# Editing a nanobody against a Neisseria periplasmic protein

The starting design was a nanobody that sat across a helix of a periplasmic protein from Neisseria sp. 3986, with its CDR3 reaching a neighbouring loop.

Target: MKKTFTALLISAAAASPLAMAKDVNIAENTSGLPAAQVENIARAAMALGAKEPLVIQKSADGVRISGSDSAVCQVKLSQDANPKILNVSCKK

Starting nanobody: QVQLAETGGGLVQPGGARTLSCAASESDFINIIMGWYRQAPGKPRELVAEIALNGRINYGDSLKGRFTISRDNAANTVNLQMNNLAPEDTALYYCNALILVRGDLRDYWGQGTQVTVSS

A model of the two together, with the target as the first chain:
């Protein structure tokens, strides 16, 4: 009896060889978003002017990020079962 | 798929200057942050400079005003002008971008370009 083996080619997922996200001080997070998205949203808010510590809260159409310096960023999310980011904007 | 292409690395004498460039491969997305990090052997990776879509700039603490970042939004390119280079600036320099692609905010890294300052 000869056994036939099917070789399964497993492709390694392309990943960044150096995942070096900047640590962010978040005092409160009630957004309910996955941790990776929260980290990236926080980085965007800081780059656009918000200062740590950040407060991240649900809003009617997404998430609001408040910095210690009165900067406020809004992240608009789609209203489906898998929310997508529609817009990121910040005001002082 | 977004890819970051770094250019401008190489060997430079102390006191010299060098410009690093990084270009994003696609233009139908929103590039929120572009910037540069560096890592010398045996040291943690550190921020060199970053520039946000609204023009805000953040420099790493160790640069003492010797580096200047700029971005060309039409070309999806960020440039790092490095002046008065010293041996302590020897490192692998990585382009980094935080990009909104089809509703997902994602972190992208280049493969790195080596800058070597030799006496």
């Amino acid at each position: 009896m000869k056994k036939t083996f099917t070789a399964l080619l497993i492709s390694a997922a392309a990943a960044s060889p150096l995942a070096m996200a900047k640590d962010v001080n978040i005092a409160e997070n009630t957004s309910g978003l996955p941790a990776a998205q929260v980290e990236n949203i926080a980085r965007a808010a800081m780059a656009l002017g918000a200062k740590e510590p950040l407060v991240i809260q649900k809003s009617a159409d997404g998430v609001r990020i408040s910095g210690s310096d009165s900067a406020v960023c809004q992240v608009k999310l789609s209203q489906d079962a898998n929310p997508k980011i529609l817009n990121v904007s910040c005001k002082k | 798929q977004v890819q970051l292409a770094e250019t401008g690395g190489g060997l430079v004498q102390p006191g010299g200057a060098r410009t690093l460039s990084c270009a994003a491969s696609e233009s139908d997305f929103i590039n929120i942050i572009m910037g540069w990090y560096r890592q010398a052997p045996g040291k943690p990776r550190e921020l060199v400079a970053e520039i946000a879509l609204n023009g805000r700039i953040n420099y790493g603490d160790s640069l003492k005003g010797r580096f200047t970042i700029s971005r060309d939004n039409a070309a999806n390119t960020v440039n790092l002008q490095m002046n008065n280079l010293a041996p302590e600036d020897t490192a692998l320099y990585y382009c980094n971008a935080l990009i909104l692609v089809r509703g997902d905010l994602r972190d992208y890294w280049g493969q790195g370009t080596q800058v070597t300052v030799s006496s």

Numbering is sequential along each chain and follows no antibody scheme. CDR1 covered the target's Ala44 and Ala47, while CDR2 met the helix end at Ala47, Leu48 and Gly49. CDR3 lay against target helix residues Asn40, Ile41, Arg43 and Ala44 and loop residues Lys84 and Ile85.

Every structure and outcome here came from computation, with no assay behind it. A script chose the edits, applying each set to the best design so far, the incumbent.

## Trial 1: D104P+L105N

In CDR3, Asp104 formed a salt bridge with target Lys84. Leu105 packed against the target's Asn40, Ile41 and Ile85, and its backbone hydrogen-bonded to Asn40. The predicted effect was much weaker binding.

The variant found no reliable pose. Proline may have distorted the loop, or asparagine may have been too polar for the isoleucines.

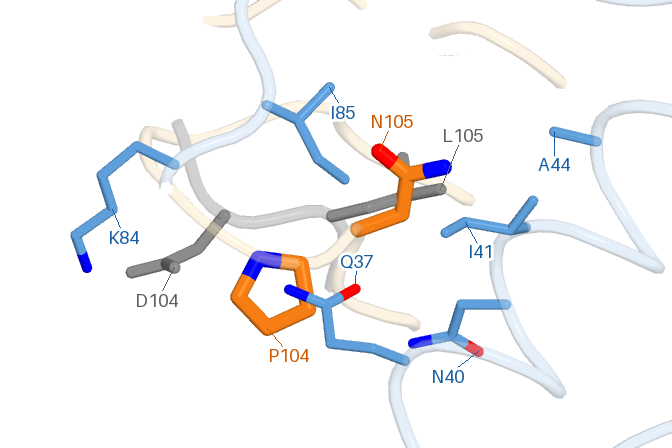
D104P+L105N on the earlier pose near target Asn40, Lys84 and Ile85, with old side chains gray, new ones orange and target residues blue. The close-ups each come from a single predicted structure, whose polar contacts are dashed; the text counts only contacts that most of the models share.

## Trial 2: R56P+G103Q

CDR2's Arg56 rested on target Leu48 and Gly49, and CDR3's Gly103 hydrogen-bonded to target Ile85, backbone to backbone. Bearing these edits, the nanobody was predicted to bind far less strongly.

Its placement became uncertain. Adding proline and removing glycine both restrict the backbone, so either loop could have lost its shape.

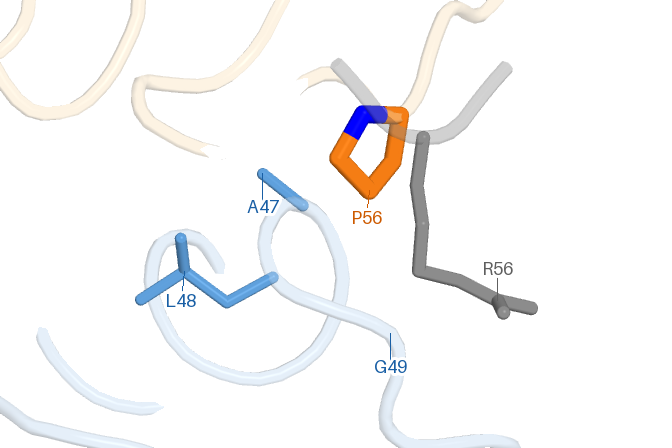
R56P beside target Ala47, Leu48 and Gly49.

## Trial 3: N54Y+R56L+G103I

Binder Arg56 and Gly103 changed along with Asn54, which touched target Leu48 and hydrogen-bonded to its backbone. Taken together, the edits appeared to strongly disfavor modelled binding.

No dependable pose emerged. Tyrosine probably could not reproduce asparagine's short-reach hydrogen bond, though the other edits could equally have been responsible.

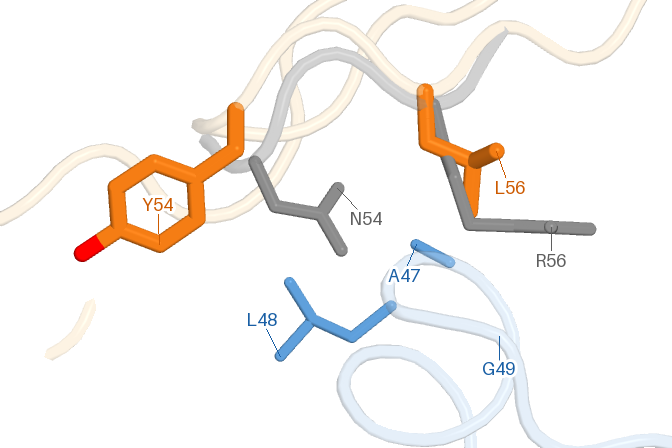
N54Y+R56L on the earlier pose, near target Ala47, Leu48 and Gly49.

## Trial 4: N54Q+G103D

These edits replaced binder Asn54 and Gly103, which held the target backbone at Leu48 and Ile85 respectively. The computed verdict was a badly impaired binder.

The variant could not be placed with confidence. Glutamine kept the amide, so its extra length or the loss of glycine was the likelier problem.

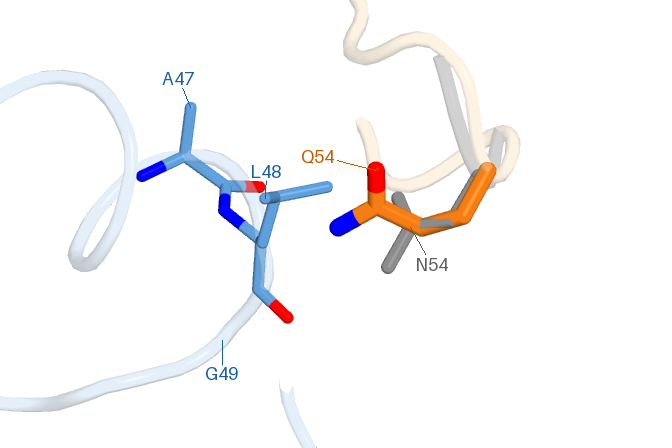
N54Q on the earlier pose, beside target Leu48 and Gly49.

## Trial 5: L53I+D104L

CDR2's Leu53 had no steady target contact, while CDR3's Asp104 paired with target Lys84. Once the edits were introduced, the predicted interaction strengthened, and this variant became the incumbent.

Ile53 only grazed target Leu48. Leu104 packed against target Gln37, which also gained a hydrogen bond from the backbone of binder Leu105. Exposed salt bridges often contribute little, so closer contact with the helix may have been a good trade, although neither edit was tested alone.

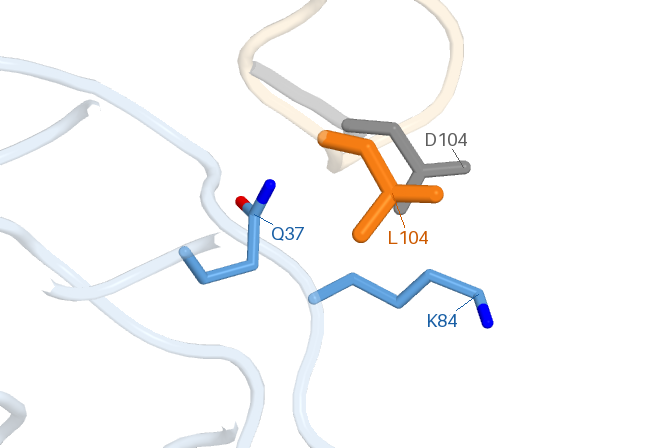
D104L with target Gln37 and Lys84.

## Trial 6: I32Y+I33L+L105E

In CDR1, Ile32 touched target Ala44, and Ile33 touched target Arg43 and Ala47. Binder Leu105 lay against target Asn40, Ile41 and Ile85. The expected effect was a large loss of binding.

No clear pose remained. Burying a charged glutamate against isoleucines was a plausible cost, as was crowding from tyrosine.

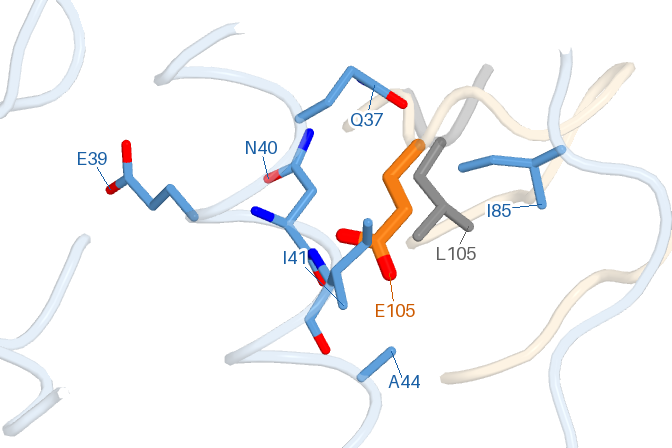
L105E on the earlier pose, among target Asn40, Ile41 and Ile85.

## Trial 7: N96P+D107G

Both CDR3 residues held target Arg43, Asn96 by a hydrogen bond and Asp107 by a salt bridge. With these edits, the nanobody was predicted to bind much more weakly.

The pose shifted, and neither new residue kept a steady contact. Releasing Arg43 may have mattered, as may disturbing the backbone at the base of CDR3.

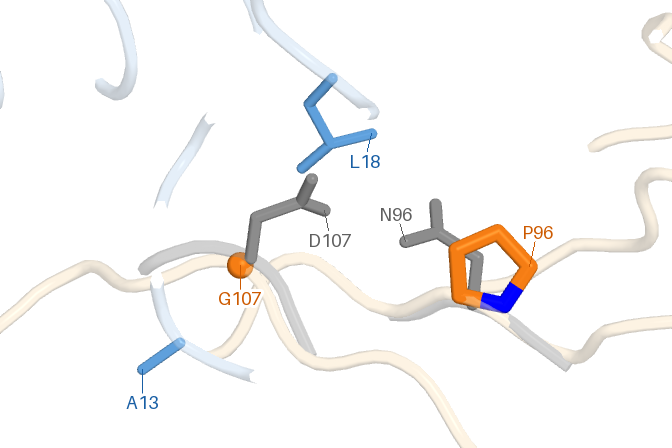
N96P+D107G near target Ala13 and Leu18, with the old binder overlaid on the new pose.

## Trial 8: N31A+D107Y

CDR1's Asn31 had no regular partner on the target, and binder Asp107 was bridged to target Arg43. As a pair, the edits appeared to favor modelled binding, and both were carried forward.

Ala31 made no steady contact either, but Tyr107 spread over target Met20, Asn40 and Arg43. Binder Ile32 gained contact with target Leu48, while binder Asn96 and Leu98 let go of Arg43. The ring's broad packing may have outweighed those losses, though N31A could have contributed.

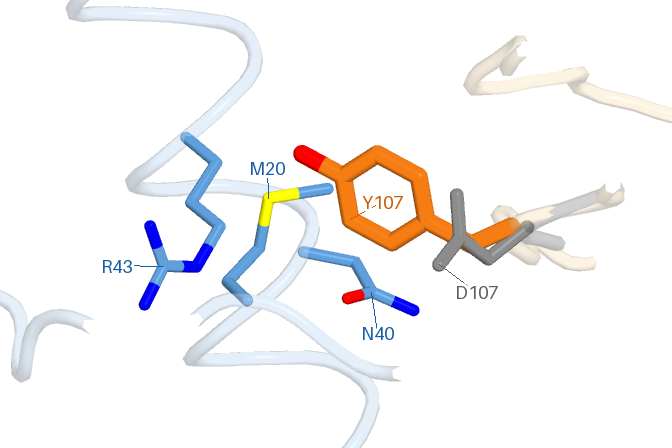
D107Y with target Met20, Asn40 and Arg43.

## Trial 9: I32T+I33R+L104Y

Binder Ile32 now covered target Ala44 and Leu48, Ile33 met target Ala47, and Leu104 met target Gln37. The prediction for this variant was a severely impaired binder.

Its position was unresolved. Polar threonine and charged arginine probably suited the nonpolar helix face poorly, and the tyrosine's part could not be separated out.

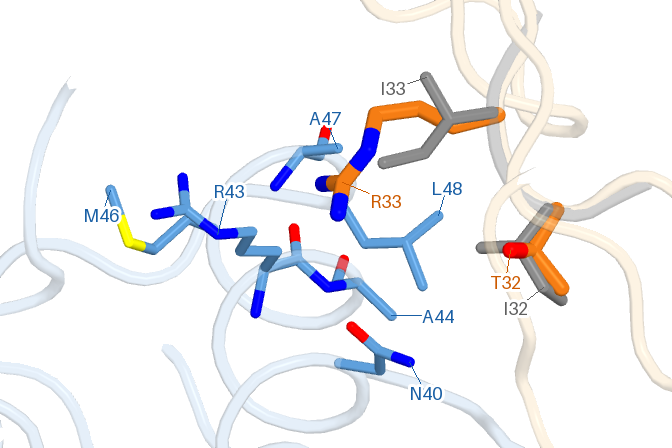
I32T+I33R on the earlier pose, facing target Ala44, Ala47 and Leu48.

## Trial 10: R56N+I57T+V101K

Binder Arg56 leaned on target Leu48 and Gly49, whereas binder Ile57 and Val101 had no consistent contacts. Once these edits were made, the computed interaction strengthened, giving a new incumbent.

Asn56 hydrogen-bonded to the target backbone at Ala47 and Leu48, while Thr57 and Lys101 found no steady partners. Helix ends expose backbone carbonyls that a short amide can satisfy, a plausible explanation, though indirect help from the other edits remained possible.

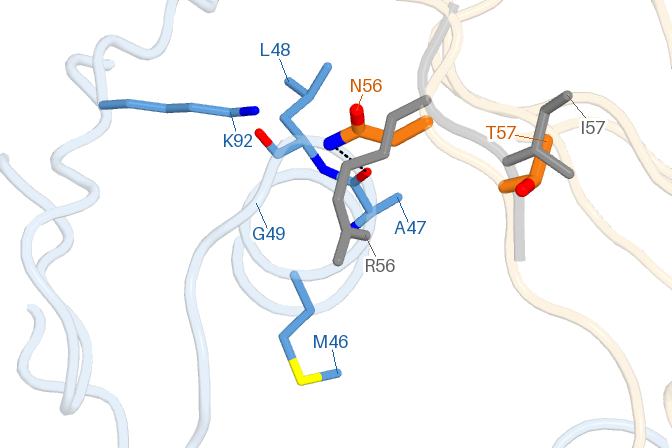
R56N+I57T near target Ala47, Leu48 and Gly49.

## Trial 11: L98I+R106N

In CDR3, Leu98 sat against target Asn40 and Ala44, and Arg106 just brushed Asn40. The predicted result was a steep drop in binding.

The nanobody shifted. Ile98 lost steady contact, Asn106 skimmed target Gln37 and Asn40, and binder Leu104 settled against Gln37. Isoleucine branches closer to the backbone than leucine and may have fitted the helix less well.

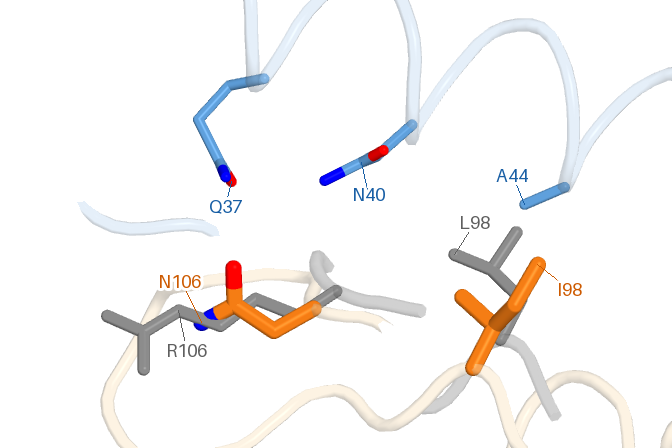
L98I+R106N with target Gln37, Asn40 and Ala44.

## Trial 12: L105Y+R106G+Y107H

Binder Leu105 nestled against target Ile41 and Ile85, Arg106 lightly touched target Asn40, and Tyr107 covered target Met20, Asn40 and Arg43. Carrying these edits, the nanobody was expected to bind far less tightly.

There was no trustworthy pose. Tyrosine may have been too bulky at 105, and glycine and histidine may have loosened the adjoining stretch.

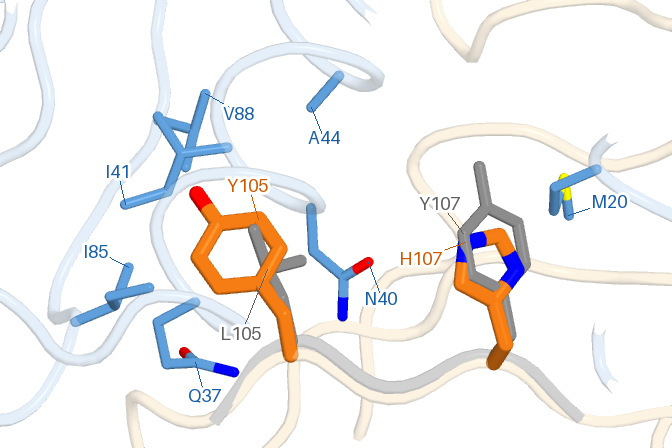
L105Y+Y107H on the earlier pose, near target Met20, Asn40, Ile41 and Ile85.

## Trial 13: I33L+L98I

Binder Ile33 contacted target Ala47, and binder Leu98 contacted target Asn40 and Ala44. Together, these isomer swaps appeared to weigh heavily against predicted binding.

Leu33 still met Ala47, but Ile98 moved to target Arg43. Binder Tyr107 lost target Met20 and Asn40, and the framework's Tyr37 also lost Met20. As in trial 11, shape at 98 seemed important, though L98I was never isolated.

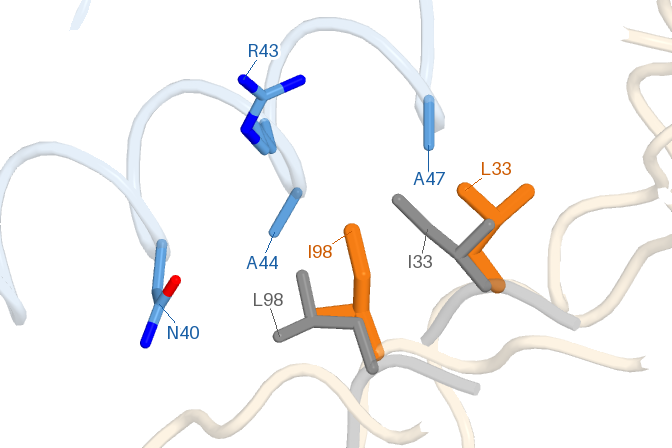
I33L+L98I with target Asn40, Arg43, Ala44 and Ala47.

## Trial 14: E50V+A52W+Y107S

CDR2's Ala52 packed against target Ala47, which binder Glu50 scarcely reached. Binder Tyr107 lay over target Met20, Asn40 and Arg43. The computed verdict was a much poorer binder.

No convincing pose was found. Tryptophan probably overfilled alanine's space, while serine gave up the ring's packing.

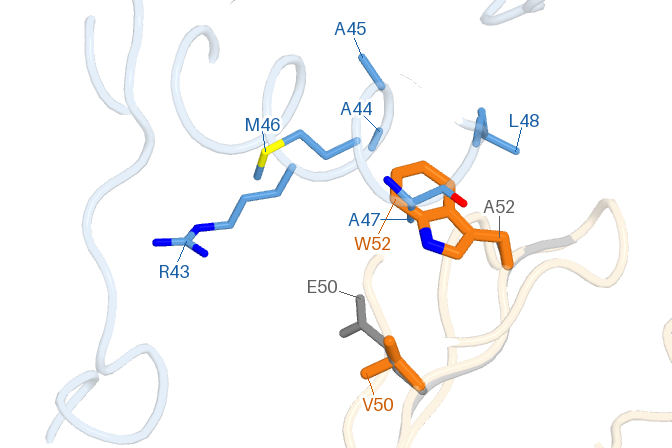
E50V+A52W on the earlier pose, near target Ala44, Ala47 and Leu48.

## Trial 15: L100E+G103N+L105T

These CDR3 residues converged on target Ile85, the leucines through their side chains and Gly103 through its backbone. Once they were replaced, the modelled interaction weakened sharply.

The complex had no well-defined arrangement. Polar side chains likely dismantled the hydrophobic cover around Ile85.

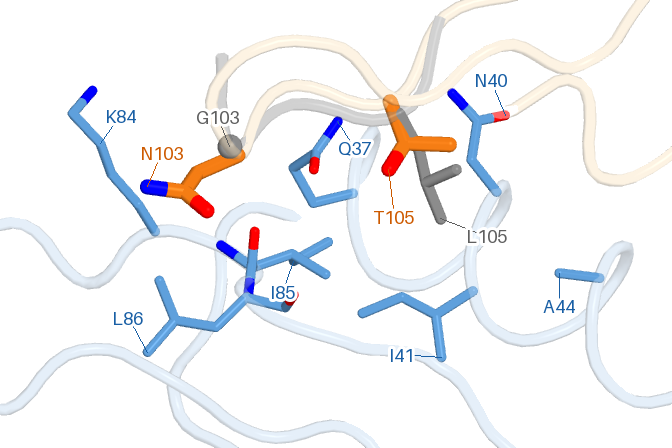
G103N+L105T on the earlier pose, near target Ile41, Lys84 and Ile85.

## Trial 16: I32V+N54F+G103E

Binder Ile32 touched target Ala44 and Leu48, while binder Asn54 and Gly103 hydrogen-bonded to the target backbone. The expected consequence was far weaker binding.

The pose was again uncertain. Phenylalanine cannot supply asparagine's side-chain hydrogen bond, and position 103 may have needed glycine's flexibility.

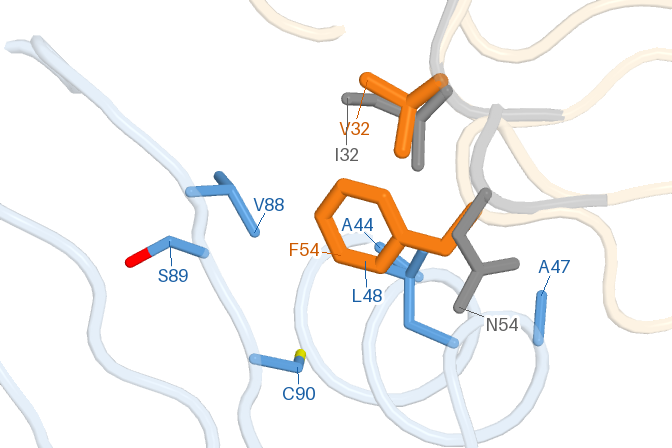
I32V+N54F on the earlier pose, near target Ala44, Leu48 and Val88.

## Trial 17: I32F+L100P+R102K

Binder Ile32 rested on target Ala44 and Leu48, Leu100 met target Ile85, and Arg102 grazed target Lys84. Bearing these edits, the nanobody was predicted to bind much less strongly.

In a shifted pose, Phe32 touched target Ala44 and Val88, and Pro100 had no steady contact. Lys102 brushed target Lys2 and Lys84, and binder Leu104 picked up target Gln37. Proline may have bent CDR3, or the larger ring may have displaced CDR1.

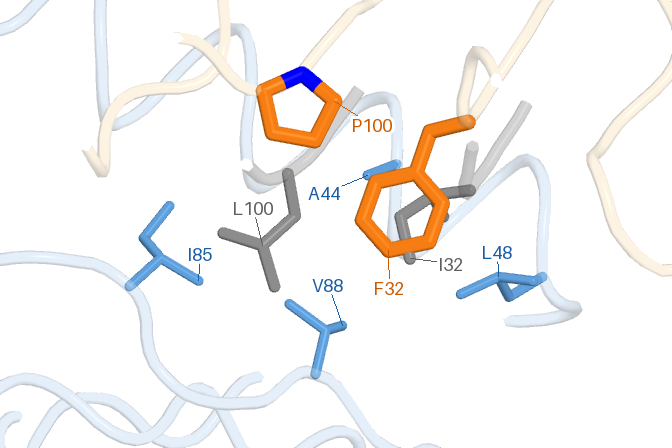
I32F+L100P with target Ala44, Leu48, Ile85 and Val88.

## Trial 18: I33V+L98T

Binder Ile33 reached target Ala47, and binder Leu98 reached target Asn40 and Ala44. Taken together, the edits appeared to greatly disfavor computed binding.

The pose moved, and neither new residue held a contact. Binder Tyr37 and Tyr107 lost target Met20, and Tyr107 also lost Asn40. The shorter side chains probably could not span the gap to the helix.

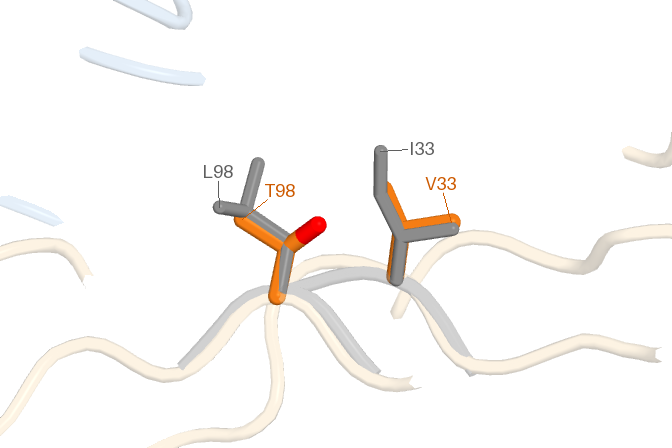
I33V+L98T with the old binder overlaid on the new pose and no target residue near enough to draw.

## What this target wants from a binder

The best design came from trial 10 and carried N31A+L53I+R56N+I57T+V101K+D104L+D107Y. It was predicted to bind far better than the start, with a confidently modelled interface.

Final nanobody: QVQLAETGGGLVQPGGARTLSCAASESDFIAIIMGWYRQAPGKPRELVAEIAINGNTNYGDSLKGRFTISRDNAANTVNLQMNNLAPEDTALYYCNALILKRGLLRYYWGQGTQVTVSS

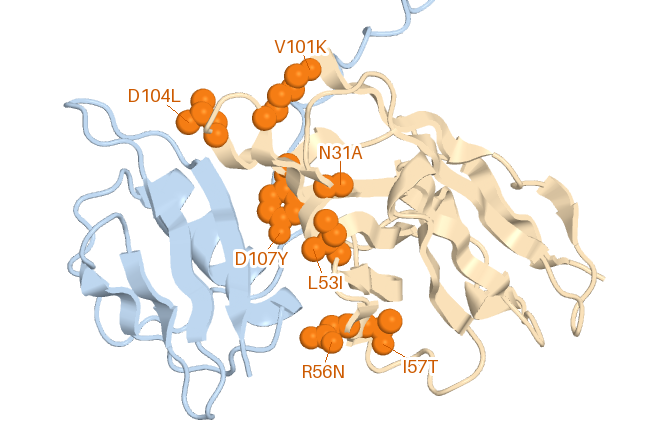
The final complex, with the target pale blue, the binder pale orange and side chains that differ from the start as orange spheres.

The predictions favor closely fitted nonpolar side chains over the target's Ile41, Ala44, Ala47, Leu48 and Ile85. On the binder, that means isoleucine at 32 and 33, a small alanine at 52, and leucine at 98, 100 and 105. They also favor tyrosine at 107, covering target Asn40 and Arg43 and joining framework Tyr37 and Trp109 around target Met20.

For polar contacts, they favor hydrogen bonds involving backbone atoms: binder Asn54 and Asn56 at the helix end, Gly103 opposite target Ile85, and the Leu105 backbone against target Gln37 and Asn40. Neither starting salt bridge was needed in the variants that put leucine at 104 and tyrosine at 107.

The predictions argue against prolines in the contact loops, polar or bulky replacements in the aliphatic patch, early branching at 98, and replacing Gly103. Because every trial combined edits, these preferences are inferred from patterns across variants.